Changing an antibody Fv against a YkoF domain protein

The target is a thiamin/hydroxymethyl pyrimidine-binding YkoF putative domain-containing protein from Bacillota: MALLTAEVSLYPQKTTNASRIISDSLESLNRYNLQTNVGPISTMLQGTEEEVWAGLKALFDRAREKSEVSMVVTISNAAG

The starting Fv, with its heavy (H:) and light (L:) chains each numbered sequentially: VH: EVKLQESGPSLVKPSQTLSLTCSVTGDVKQVEGWSWIRQFPGNRLEYMGFVSIKGSAEYNPSLKSRISITRDTSKNQYYLDLNSVTTEDTAVYYCANISLDYWGQGTTVTVSS VL: DIELTQSPATLSVTPGNSVSISCRASQSFEDDELSRFMFWYQQKSHESPRLLIKYLSKLESGIPSRFSGSGSGTDFTLSINSVETEDLAVYFCQQYSPDDTTFGGGTKLEIK

Modelled complex:
Amino acid sequence: MALLTAEVSLYPQKTTNASRIISDSLESLNRYNLQTNVGPISTMLQGTEEEVWAGLKALFDRAREKSEVSMVVTISNAAG
Amino acid sequence: EVKLQESGPSLVKPSQTLSLTCSVTGDVKQVEGWSWIRQFPGNRLEYMGFVSIKGSAEYNPSLKSRISITRDTSKNQYYLDLNSVTTEDTAVYYCANISLDYWGQGTTVTVSS
Amino acid sequence: DIELTQSPATLSVTPGNSVSISCRASQSFEDDELSRFMFWYQQKSHESPRLLIKYLSKLESGIPSRFSGSGSGTDFTLSINSVETEDLAVYFCQQYSPDDTTFGGGTKLEIK
């Protein structure tokens, strides 16, 4: 079982609704087979390569529908 | 391995609520959510919806006013309630994990007066 | 909402020959290829569906290598090289995306 781990931080910009945009965007991860751990400044994702990349793209796509956004991601294959 | 098993009544009268249970055993830590799928006579498959391990649920819009999918993680059980059934709800009902790579054996439900 | 249209509805084949089953999506996967997945399932009589191909082209563990998946855009194909009698089944495509999950109508493979 090949696992990837990603730590992701999402930064909506030029909005008063950043927290809501983040929460709503994180809900897009529910459709993927990912372990998620939401922290105070970042979210950790773990799953297969396909699920991790799909989750990251879905997260960014949902957020950019609502605002300009920056997303910072660290990815590791060593977490398995 | 994860194993899923559906249970519930095989016969339900029209206008009643169909209630099914999915019991999950094995390595449940690999699964972050559970889905219900049904298969009509004639083989057509319909995705009904899911519930995540954190309790969020999403449903097929065609069922939205009649369906509820819930969980009891302490029992490793996941539930389907489908309200106001008609004969068109006669089908084999499957539970599966959210990515649909582990399926139960299915349970046949007939809606008939 | 993405509709999947499978063709043909029924195939009849002599063992040893190869077949292809088509699945056409109502919307292109091109802009969402990382987040939209195509899966293929086999369902034998009186059984639940069994996963054959995941993520478009990856063979599930334990599935014979004569099965393969390919495609892009709106057009996707399950190929079975050198069909065997045990391959008698109905085959389904299934898409899985951020917004919905839908199945094709199925293709019945009959063995002559």

All structures and binding outcomes here come from computational prediction, not from measurement.

1. L:S35D, in CDR-L1, is predicted to bind more weakly than the starting design. Neither version settles into a reliable pose, so no contact explains the cost of the added negative charge. The starting design remains the parent.

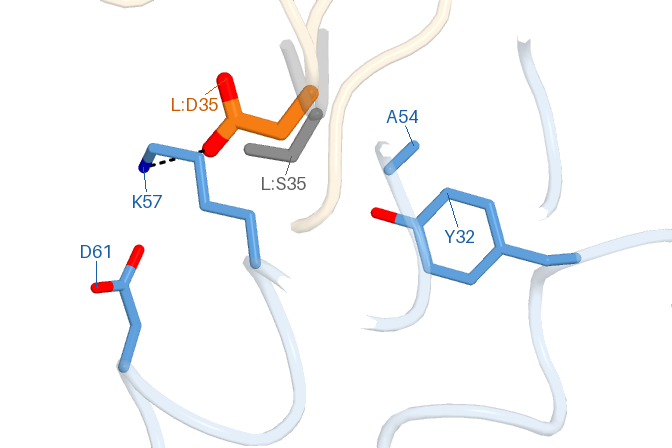
L:S35D near target Y32, A54, K57 and D61, with the old side chain gray, the new one orange and target residues blue. Here and below, any dashes link polar atoms that lie close in one sampled model; the description keeps to bonds found in a majority of the models.

2. L:Y96L, in CDR-L3, raises predicted affinity sharply. The parent has no dependable placement, whereas the new leucine rests against Y32 in a target loop. A compact aliphatic side chain may fit beside that ring better than a second tyrosine does. This design becomes the parent.

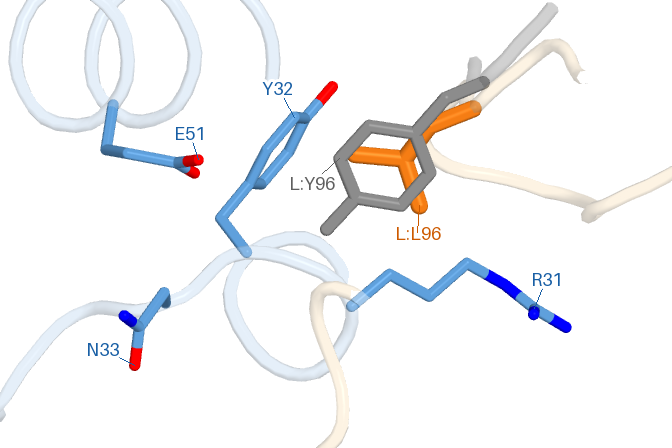
L:Y96L with target R31, Y32, N33 and E51.

3. H:V31N, in CDR-H1, underperforms in silico. The valine has no consistent target contact, and the asparagine only grazes target N33 and Q35. Elsewhere, H:S99 gains a hydrogen bond to target N33 while H:K54 loses one to the backbone of target T36, an exchange that does not clearly explain the decline. Valine stays.

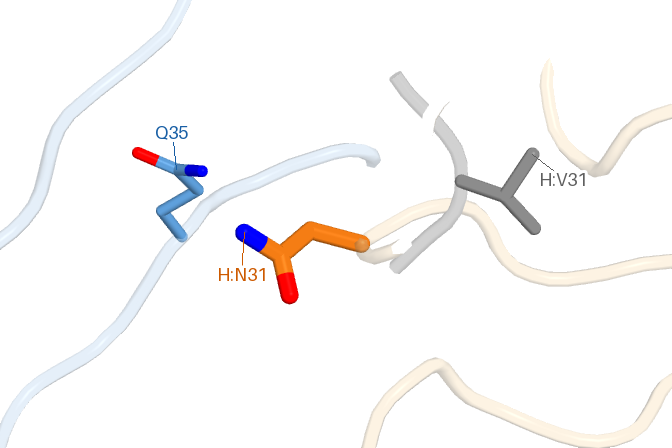
H:V31N beside target Q35.

4. H:S56L, in CDR-H2, is expected to hurt. The serine just brushes target N30, while the leucine packs against it. The added contact brings no benefit, perhaps because a hydrocarbon side chain is a poor partner for a polar amide. The parent is unchanged.

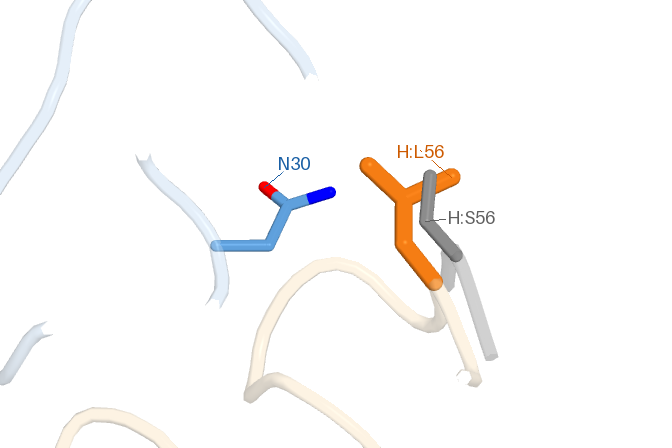
H:S56L beside target N30.

5. L:S35Y is predicted to bind much more weakly. In the parent, the serine lies against target K57 and its backbone hydrogen-bonds to target Y32; with tyrosine, the pose becomes uncertain. Since aspartate also fares worse here, the position may need a small, neutral residue. Serine is retained.

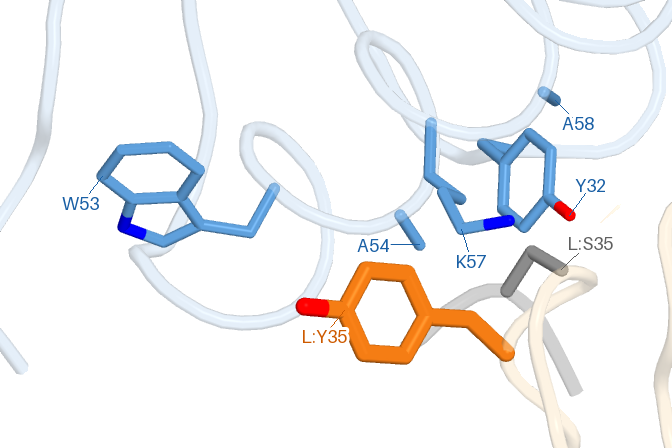
L:S35Y with target Y32, W53, A54, K57 and A58.

6. With L:L34N, in CDR-L1, predicted affinity is far lower. The leucine packs against K57 on a target helix, and the asparagine design has no reliable pose. Lysine has a long hydrocarbon stem beneath its charge, which a short polar side chain probably covers poorly. The change is dropped.

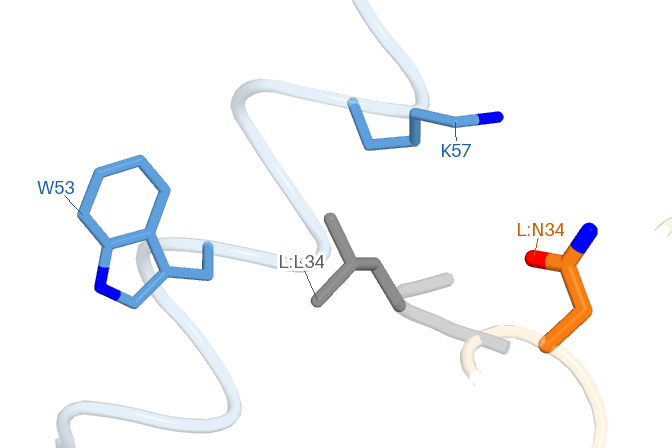
L:L34N laid onto the parent's pose, with target W53 and K57.

7. L:L34F and L:D100S together outperform the parent in silico. Where leucine meets only target K57, phenylalanine spreads across A54, K57 and A58, whose small alanines leave room for a ring. In CDR-L3, an aspartate that skims target R31 gives way to a serine whose backbone hydrogen-bonds to it. L:D31 takes over from L:D32 both the salt bridge to target K57 and an unfavorable closeness to target D61, and L:S35 loses its backbone hydrogen bond. Neither change can be credited alone, and both carry forward.

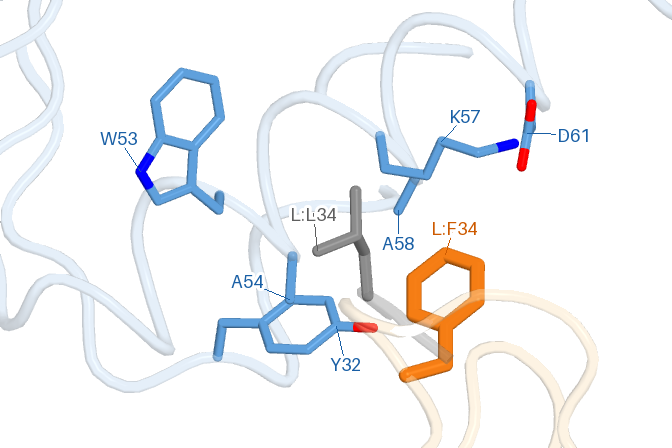
L:L34F with target Y32, W53, A54, K57, A58 and D61.

8. The combination of H:F50Y and L:Y55N is far inferior by the score. In the parent, H:F50 in CDR-H2 packs against target N30 and R31, while L:Y55 in CDR-L2 lies on target E50 and E51 and hydrogen-bonds to E51. With both changed, no trustworthy pose remains. The extra hydroxyl may crowd one site, or the short asparagine may fail to reach the other. Neither change is kept.

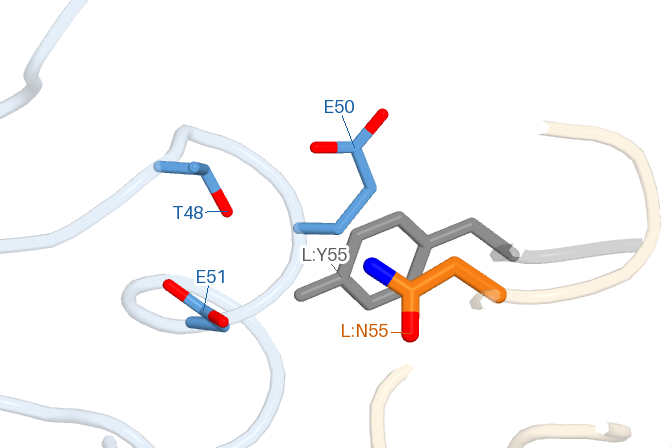
L:Y55N with target T48, E50 and E51.

9. H:G33S, in CDR-H1, is predicted to bind more tightly. The glycine has no steady contact, and the serine touches target N30 only lightly. Meanwhile, H:E32 comes away from target L34 and Q35, and H:K54 loses its hydrogen bond to the backbone of target T36. These contacts do not account for the gain, though replacing a flexible glycine may steady the loop. This is the new parent.

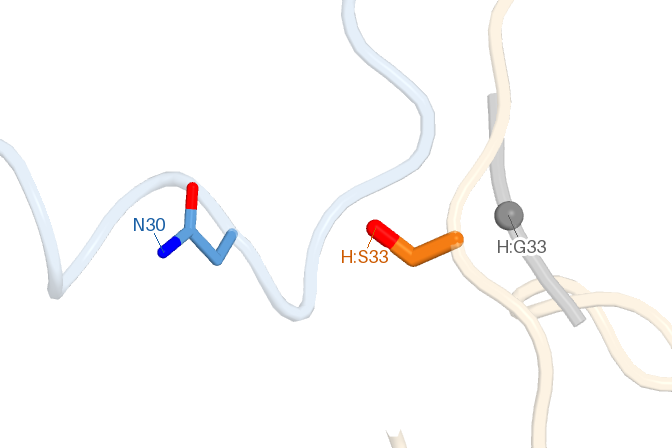
H:G33S beside target N30.

10. H:I98H, in CDR-H3, lowers predicted affinity. Isoleucine packs against target R31 and N33. Histidine stays on R31 and adds a hydrogen bond to its backbone, but no longer packs against N33. The wider nonpolar contact appears to be worth more than the new bond, and isoleucine stays.

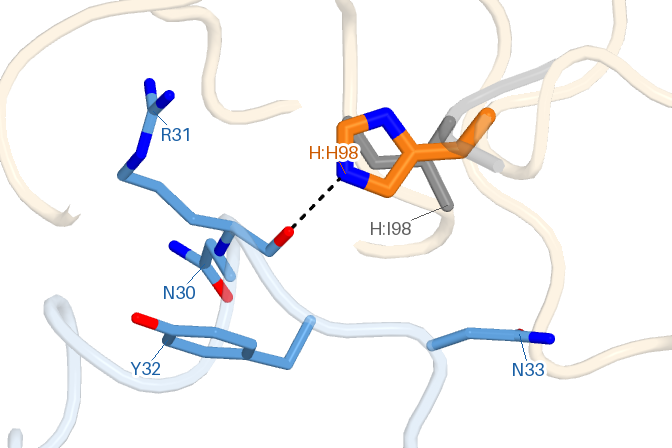
H:I98H with target N30, R31, Y32 and N33.

11. L:F37S, in CDR-L1, underperforms badly in silico. The phenylalanine ring contacts target Y32, E50, E51 and A54, linking the loop to the helix, whereas serine holds no steady contact. The pose shifts: L:S35, L:Y55 and L:L96 find new packing, but H:S52 and H:S56 lose their contacts with target N30, and L:D31 stops packing on target K57. The ring seems to anchor the whole arrangement, and the parent stands.

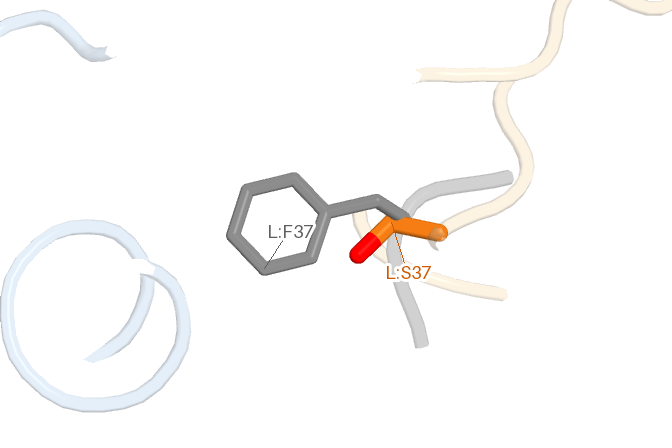
L:F37S with the parent binder laid onto the new pose, where no target residue is near enough to draw.

12. L:F34Y with L:D99S leaves predicted affinity essentially unchanged. Tyrosine keeps the packing on target K57 and A58 and hydrogen-bonds to their backbones and to target D61, but gives up target A54. At L:99, in CDR-L3, serine grazes target R31 just as aspartate does, while L:T101 loses a hydrogen bond to that arginine. Gains and losses may cancel, and neither change is adopted.

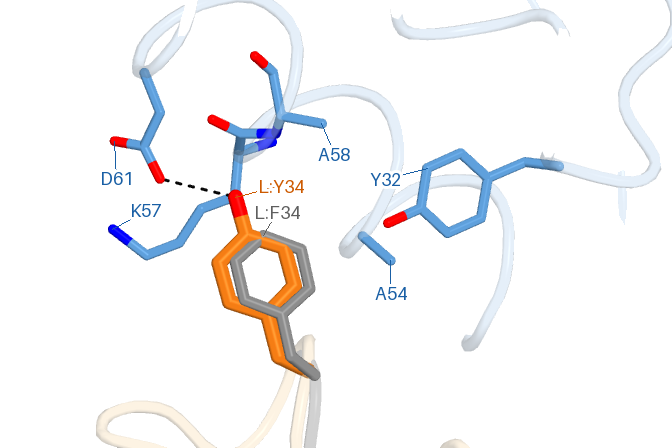
L:F34Y with target Y32, A54, K57, A58 and D61.

13. H:F50W is expected to hurt severely. Phenylalanine packs against both target N30 and R31, but tryptophan keeps only N30. H:S56 also loses a hydrogen bond to N30, and the salt bridge with target K57 passes from L:D31 back to L:D32. The larger ring probably fits poorly and disturbs distant contacts, so phenylalanine remains.

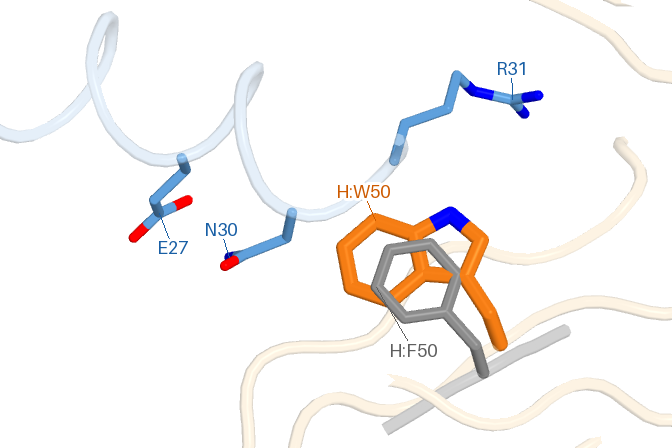
H:F50W with target E27, N30 and R31.

14. For L:F37G, predicted affinity falls steeply. Removing the side chain takes away the ring that lies on target Y32, E50, E51 and A54, and the Fv can no longer be placed reliably. Together with the serine result, this suggests that the position needs nonpolar bulk. The parent is kept.

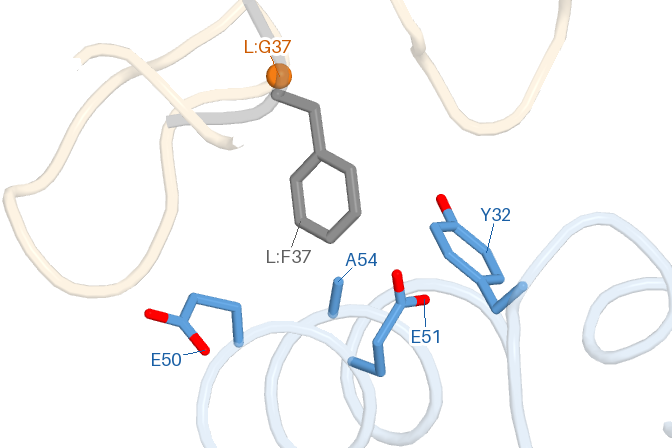
L:F37G laid onto the parent's pose, with target Y32, E50, E51 and A54.

15. L:L96Y, which restores the original residue, is predicted to bind far more weakly. Leucine packs on target Y32; tyrosine does too, and also packs on target R31 and hydrogen-bonds to its backbone. The added contacts do not explain the loss, but the preference matches design 2 in a different background. Leucine stays.

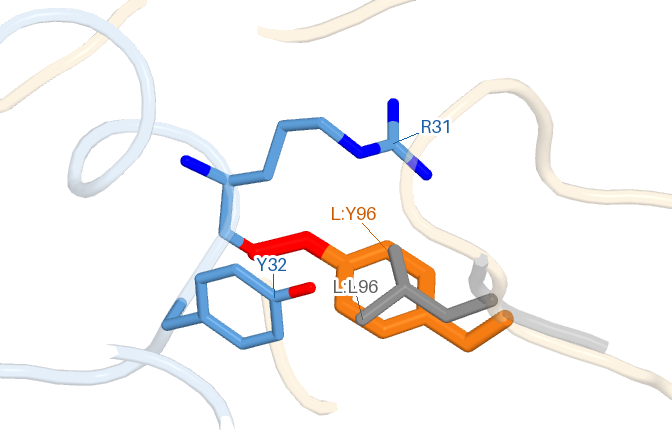
L:L96Y with target R31 and Y32.

16. H:E32N, in CDR-H1, is superior by the score. The glutamate hardly reaches target N33, whereas asparagine hydrogen-bonds to the backbone of target N30 and Y32. Its amide can donate hydrogen bonds, which a charged glutamate cannot, and this plausibly suits the exposed backbone. H:S99 trades a hydrogen bond to target N33 for packing, and L:L96 gains packing on target R31, while the hydrogen bonds from H:S56 to N30 and from the L:P98 backbone to R31 disappear. The change is kept.

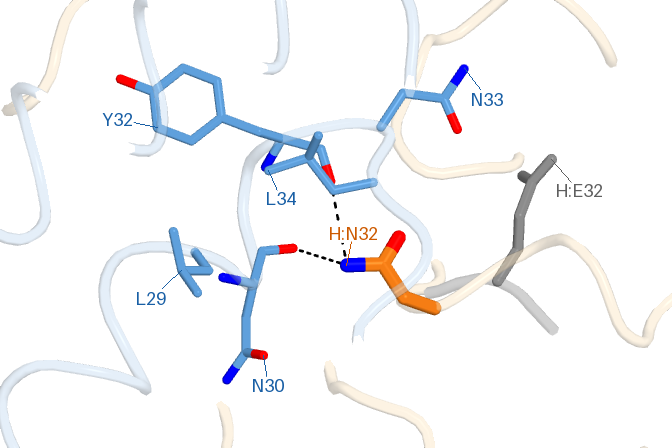
H:E32N with target L29, N30, Y32, N33 and L34.

Design 16 is the best overall, carrying H:E32N, H:G33S, L:L34F, L:Y96L and L:D100S. It has a confidently modelled interface and is predicted to bind far more tightly than the starting design.

Its sequence is: VH: EVKLQESGPSLVKPSQTLSLTCSVTGDVKQVNSWSWIRQFPGNRLEYMGFVSIKGSAEYNPSLKSRISITRDTSKNQYYLDLNSVTTEDTAVYYCANISLDYWGQGTTVTVSS VL: DIELTQSPATLSVTPGNSVSISCRASQSFEDDEFSRFMFWYQQKSHESPRLLIKYLSKLESGIPSRFSGSGSGTDFTLSINSVETEDLAVYFCQQLSPDSTTFGGGTKLEIK

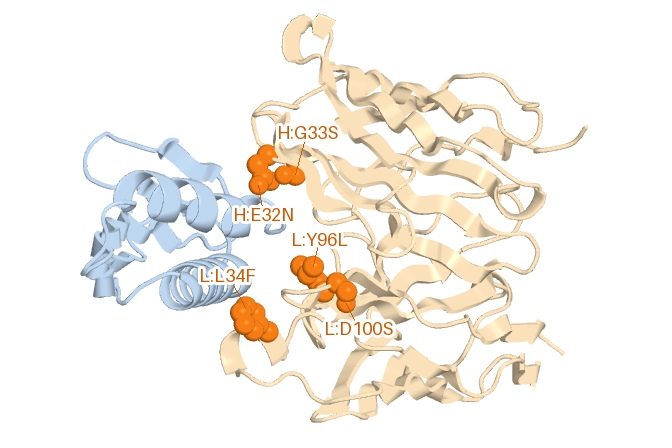
The final complex, with the target pale blue, the binder pale orange and the side chains that differ from the start as orange spheres.

The predictions favor a binder that grips two neighboring patches of this target. On the stretch from target N30 to N33, they favor small polar residues at H:32 and H:33, where asparagine and serine hydrogen-bond to the backbone. Alongside these, they favor nonpolar side chains of the right size: phenylalanine at H:50, isoleucine at H:98 and leucine at L:96. Target R31 is a hub in the final model, touching all three, forming a salt bridge with H:E58 and hydrogen-bonding to the backbone of L:S97.

On the helix from target E50 to A58, the predictions favor aromatic rings. L:F37 bridges to target Y32, and L:F34 covers target A54, K57 and A58. L:Y55 lies on target E50 and E51, although its contribution is never tested alone. Salt bridges from L:K58 to target E50 and from L:D31 to target K57 flank these rings.

The changes to avoid are shrinking L:F37, putting a short polar residue at L:34, and adding bulk at L:35, L:96, H:50 or H:56. Extra contacts alone are a poor guide, since H:I98H and L:L96Y each add a hydrogen bond and still lower predicted affinity.